# Editing a nanobody against a Gimesia tetratricopeptide repeat protein

The target was a tetratricopeptide repeat protein from Gimesia, or possibly one domain of it.

Target sequence: MPGVEFAARKAVALAGLGKLDEALTVMEPFSDPSKIPHWLYLSRLADVYETGGELERSLECRAQAYEADIGNSALQLSYANALLRMDRDLQRAGQLVEELEQQKLSDQQETILPLVKGLLELNRGNYREAVNQCTEAVNRLKPYVANQAYSRLYADNARAYTAIALAELGEMEEAERLFQSALPRLEALKSKRTIERYQQAVQRSQT

Starting nanobody, numbered sequentially along the chain: EVQLVESGGGLVQAGGSLRLSCVASGITFGNDLMAWYRQPPGNERDWVATIIGDRASYADSVKGRFTVSRDNAKNTLYLQMNSLEPEDTATYYCWDDGNVIWGQGTLVTVSS

The site had three parts: the target's N-terminus, where M1 to G3 led into a helix at V4; a loop from P33 to P37, followed by helical W39, L40 and R44; and a loop from D69 to N72. All structures and outcomes here were computed, and none was confirmed by experiment.

The binder met the N-terminus with L33 of CDR1 and W95, D97 and V100 of CDR3. Its framework residues Y37, R45 and W47 and CDR2 residues T50, I52 and S57 covered the middle segment, while its R55 reached the D69 loop.

## L33M and I52F

This candidate was predicted to perform far worse than the starting design. Binder L33 had rested against target E5, and I52 against target W39 and L40. With methionine and phenylalanine there, the nanobody could not be placed reliably, so no new contacts explained the loss.

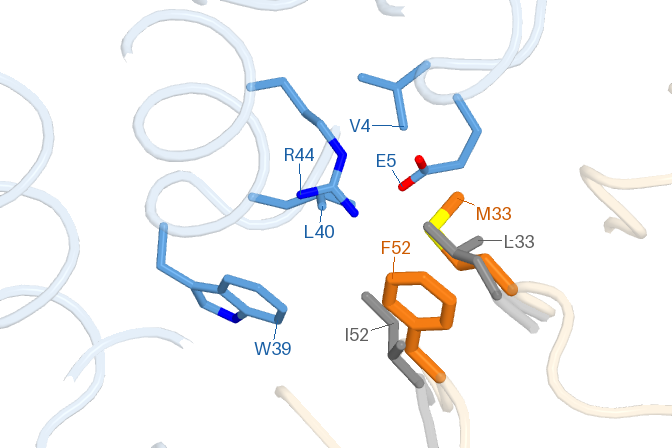
L33M and I52F near target E5, W39 and L40, with old side chains gray, new ones orange and target residues blue. The close-ups each come from a single predicted structure, whose polar contacts are dashed; the text follows the consensus of the predictions, so the two can differ.

## V100E

V100E was flagged for a predicted gain in affinity. Valine had touched only target P2; glutamate kept that contact, extended to target G3 and hydrogen-bonded to its backbone. A carboxylate probably suited the exposed backbone just ahead of the helix. This candidate became the running best.

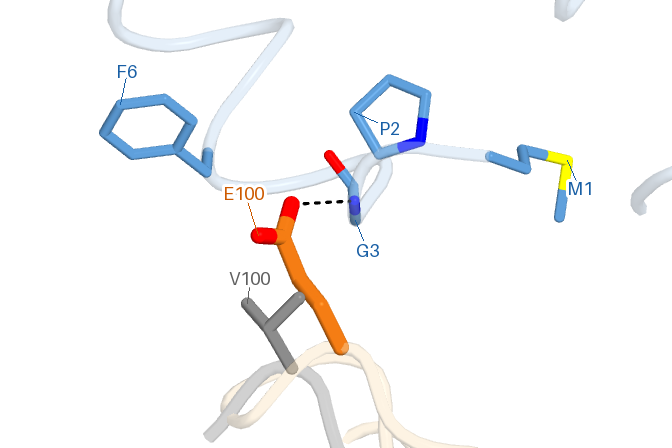
V100E beside target M1, P2, G3 and F6.

## I52Y and G53D

Carrying I52Y and G53D, the binder improved in modelled binding. Isoleucine had lain against target W39 and L40, whereas tyrosine reached polar partners, hydrogen-bonding to target E5 and R44. Binder position 53 made no consistent contact before or after. The new bonds were a tempting explanation, but the pairing left the credit unassigned. Both edits were carried forward.

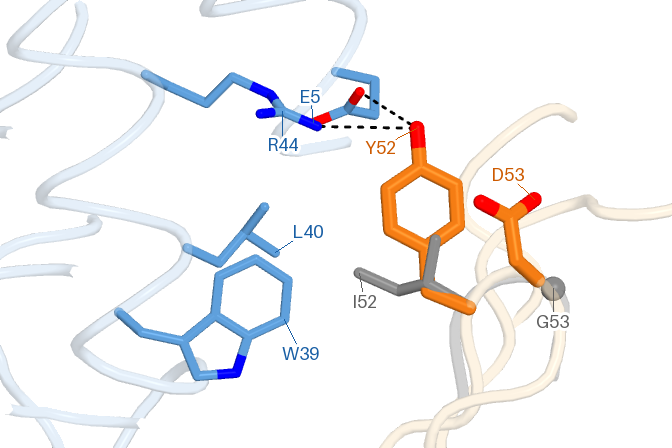
I52Y and G53D with target E5, W39, L40 and R44.

## D97K and E100L

Modelling suggested that, upon D97K and E100L, the binder lost much of its affinity. Binder D97 had hydrogen-bonded to the backbone of target V4 and E5, and E100 to that of target G3. Neither new side chain could accept such bonds, which may be why no dependable binding mode emerged.

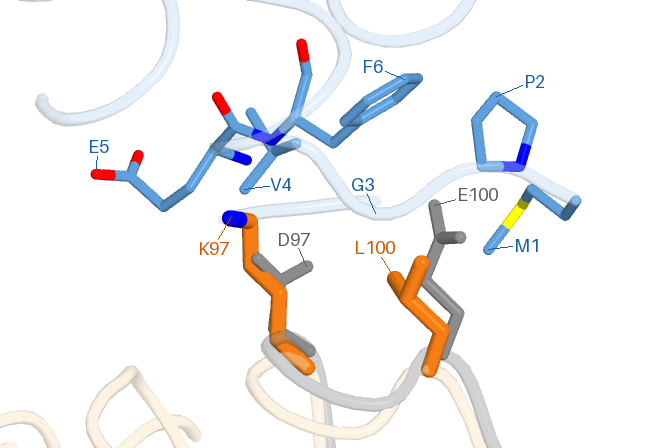
D97K and E100L laid onto the earlier design's pose, beside target M1 through F6.

## L33E and Y52L

Against the target, this candidate was predicted to fare far worse than the running best. Binder L33 had only grazed target V4 and L40, while Y52 had bonded to target E5 and R44. The new complex was too uncertain to read. An acid near target E5 might have been repelled, though that could not be separated from the change to leucine.

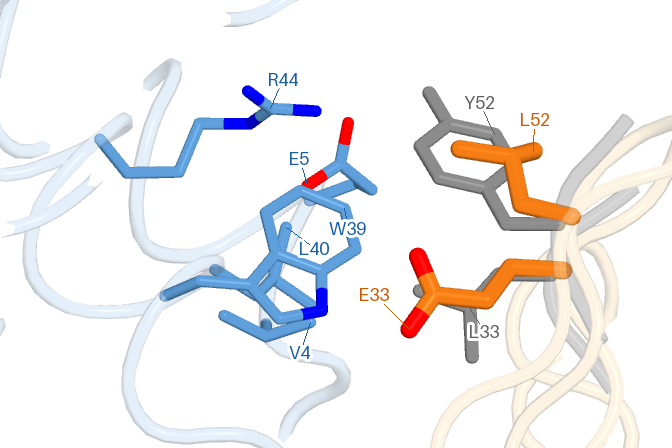
L33E and Y52L laid onto the earlier design's pose, near target V4, E5, L40 and R44.

## D32N and T50L

This pair registered a computed gain in affinity. Binder position 32 had no lasting target contact with either residue, and L50 sat against target P37 as threonine had. Nearby, binder D46 and W47 gained contact with target S34, and W47 a hydrogen bond to the target P33 backbone. Leucine may have seated the proline-bearing loop better, although neither edit was tested alone. Both joined the running best.

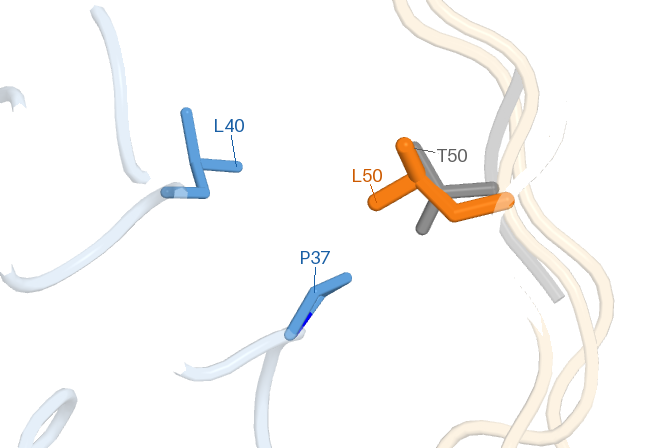
T50L beside target P37 and L40.

## R55N

With R55N, the binder was impaired in predicted binding. Arginine had formed a salt bridge with target D69, hydrogen-bonded to the backbone of target I70 and G71, and leaned on N72 in the same loop. Asparagine, presumably too short and lacking the charge, held none of these. Binder Y52 also lost its bond to target E5.

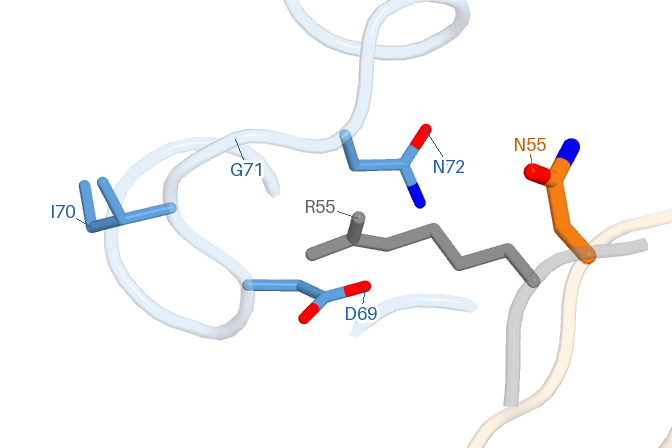
R55N beside target D69, I70, G71 and N72.

## N31Y and S57R

Modelling pointed to a large loss of affinity upon N31Y and S57R. Binder N31 had merely brushed target E5, but S57 had nestled against target P37 and hydrogen-bonded to target W39. No convincing complex remained. Arginine plausibly overfilled the serine's space, though the tyrosine may have contributed.

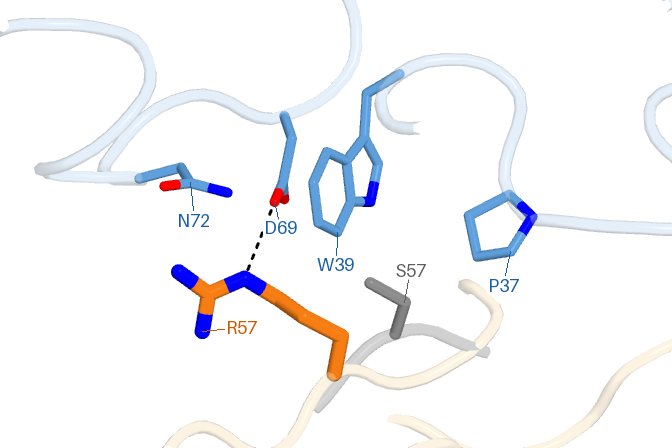
S57R among target P37, W39, D69 and N72.

## E100M

The E100M candidate was predicted to perform worse than the running best. Methionine lay against target G3 and F6, giving up glutamate's contact with target P2 and its bond to the G3 backbone. As with the original valine, nonpolar contact seemed a poor substitute for that hydrogen bond.

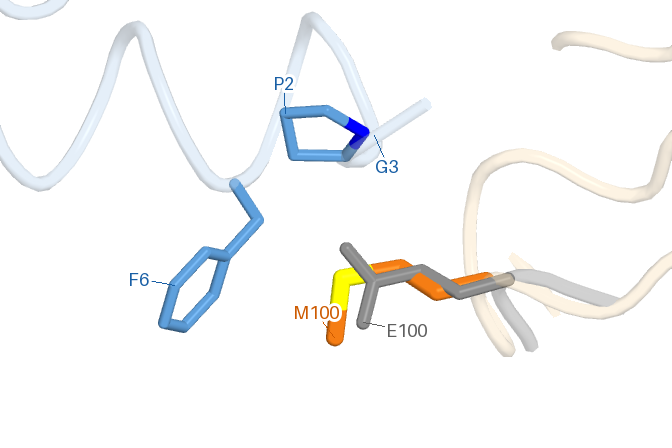
E100M beside target P2, G3 and F6.

## L33R and S57E

These edits were flagged for a large predicted loss of affinity. Binder L33 had skimmed target V4, E5 and L40, and S57 had fitted against target P37 and W39. The candidate found no well-defined position on the target. Either long, charged side chain could have been costly beside those largely nonpolar residues.

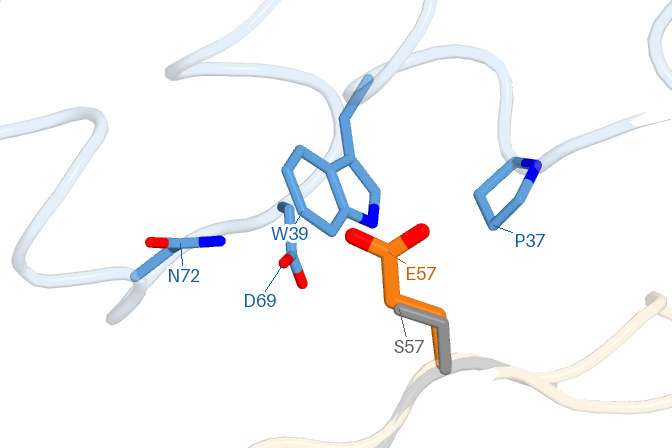
S57E laid onto the earlier design's pose, near target P37, W39, D69 and N72.

## R55V and D97Y

Carrying R55V and D97Y, the binder was severely impaired in modelled binding. Its placement became uncertain, perhaps because two anchors went at once. Valine could not reproduce arginine's salt bridge to target D69, and tyrosine put a bulky ring where aspartate had bonded to the backbone of target V4 and E5.

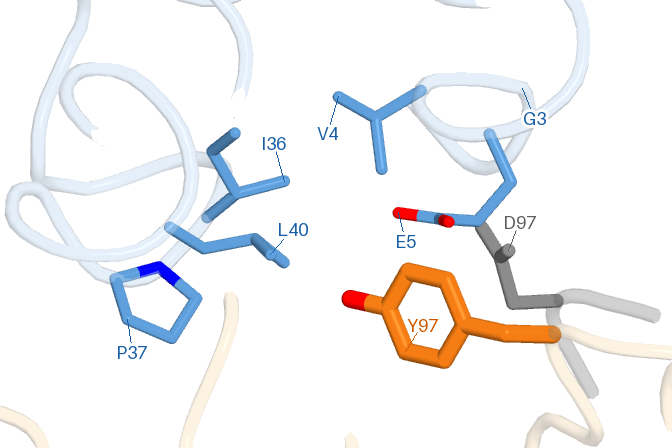
D97Y with target G3, V4, E5, I36, P37 and L40.

## Y52W

Modelling suggested that Y52W cost the binder affinity. Tyrosine's hydrogen bonds to target E5 and R44 disappeared, and tryptophan made only glancing contact with target R44 and A74. The larger ring apparently fitted this spot poorly.

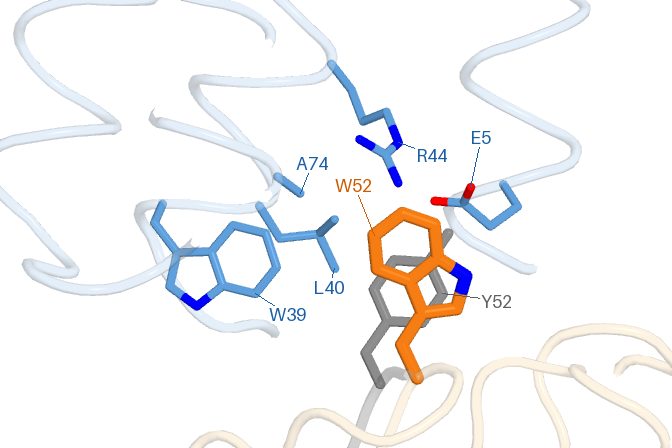
Y52W among target E5, W39, L40, R44 and A74.

## S57L and W95N

This candidate was predicted to do far worse than the running best. Leucine removed the hydroxyl with which binder S57 had bonded to target W39, and asparagine removed the broad ring that binder W95 had laid on target G3. Either loss might have mattered, and there was no trustworthy complex to distinguish them.

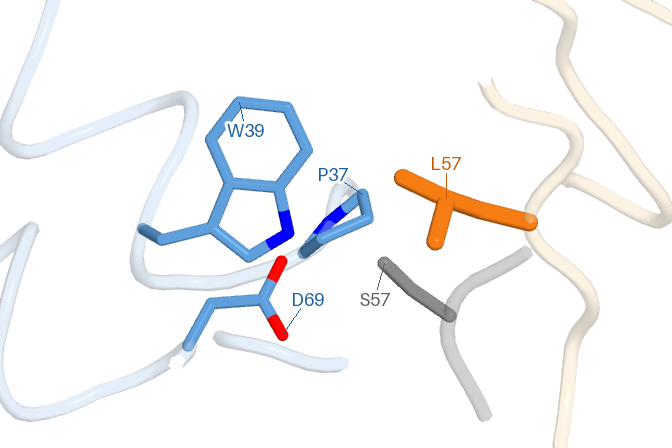
S57L near target P37, W39 and D69.

## R55Y and S57V

The computed flag on this pair was a steep drop in affinity. Binder R55 had held the target's D69 loop, and S57 had met target P37 and W39; afterwards the binding mode was unresolved. Tyrosine lacked the charge and valine the hydroxyl, so both were plausible causes.

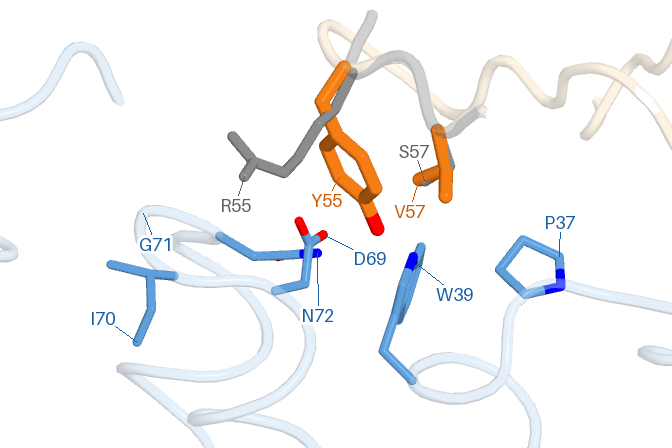
R55Y and S57V laid onto the earlier design's pose, with target P37, W39 and D69 through N72.

## Y52S

With Y52S, the binder was about unchanged in predicted binding. Serine made no persistent target contact, so tyrosine's bonds to target E5 and R44 appeared dispensable. Tryptophan's earlier penalty therefore more likely came from bulk than from lost bonds. The running best kept Y52.

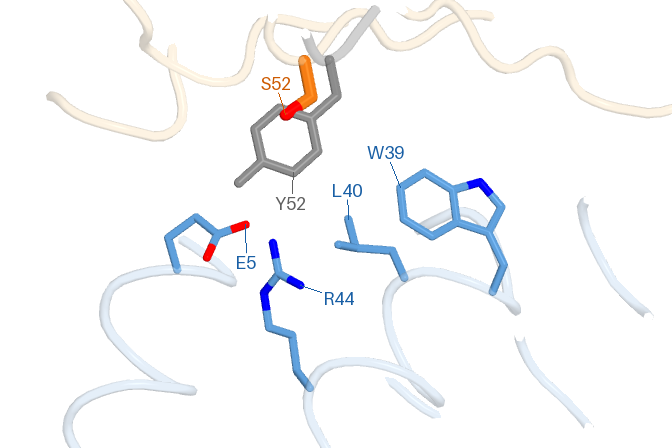
Y52S with target E5, W39, L40 and R44.

## L50I and E100L

Modelling indicated a large loss of affinity upon L50I and E100L. Isoleucine still rested on target P37, but binder L100 only grazed target G3 and F6, without glutamate's backbone bond. That echoed E100M, although the altered branching at binder position 50 may have added to the loss.

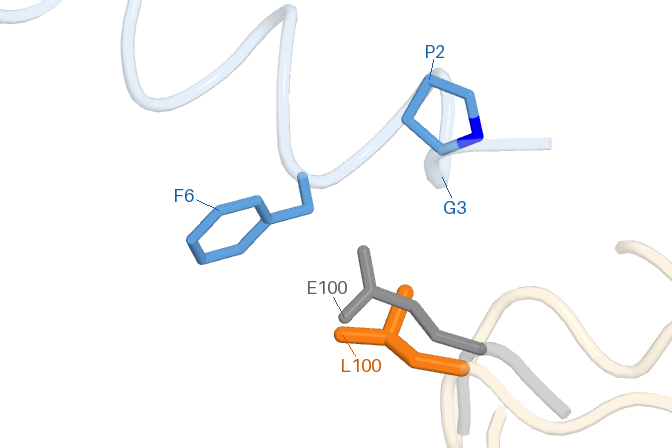
E100L beside target P2, G3 and F6.

## Y52F and D97E

Against the target, this candidate was expected to perform worse than the running best. Phenylalanine lost tyrosine's hydrogen bonds and lightly touched target E5, W39 and R44. Binder E97 kept the backbone bonds to target V4 and E5 and added packing against E5, but binder E100 no longer packed against target G3. Since serine had been tolerated at 52, the longer acid was a reasonable but unproven suspect.

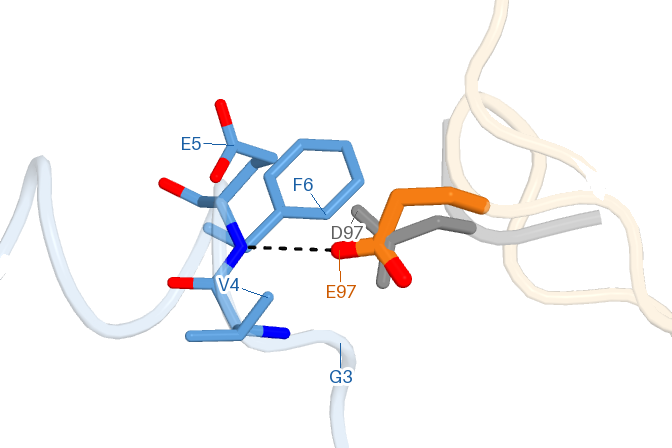
D97E beside target G3, V4, E5 and F6.

## D97N

D97N was flagged for a large loss of predicted affinity. Aspartate had sat against target G3 and bonded to the backbone of target V4 and E5. Asparagine was nearly the same size, yet the nanobody could no longer be positioned with confidence. The charge probably mattered, since the first turn of a helix presents free backbone NH groups and a partial positive charge.

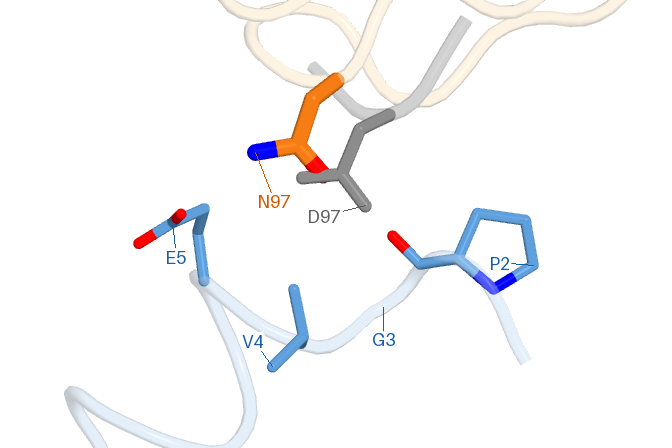
D97N beside target P2, G3, V4 and E5.

## The design with D32N, T50L, I52Y, G53D and V100E

The overall best carried these five edits. It was predicted to bind far better than the start, with a confidently modelled interface.

Its sequence: EVQLVESGGGLVQAGGSLRLSCVASGITFGNNLMAWYRQPPGNERDWVALIYDDRASYADSVKGRFTVSRDNAKNTLYLQMNSLEPEDTATYYCWDDGNEIWGQGTLVTVSS

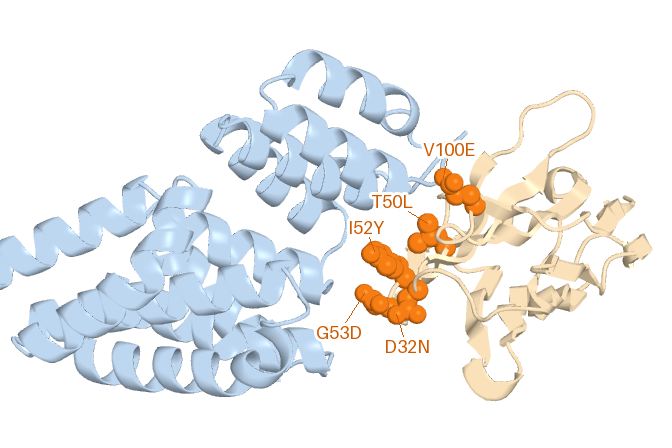
The whole final complex, with the target pale blue, the binder pale orange and side chains that differ from the start as orange spheres.

At the target's N-terminus, the predictions favored acids facing the backbone: aspartate at binder 97 and glutamate at 100, with W95 alongside. At the target's D69 loop, they favored arginine's reach and charge at binder 55. In between, binder L50 and a small, hydrogen-bonding S57 met target P37, while framework Y37 and E44 through W47 held the adjoining loop, with E44 and D46 forming salt bridges to target K35. Binder 52 accepted either tyrosine or serine.

The predictions argued against removing the charge at binder 97 or 55, putting nonpolar residues at 100, or using tryptophan at 52. Every candidate that enlarged binder S57 or replaced L33 or W95 also fared far worse, but each carried a second edit, so the case for keeping those residues was less certain.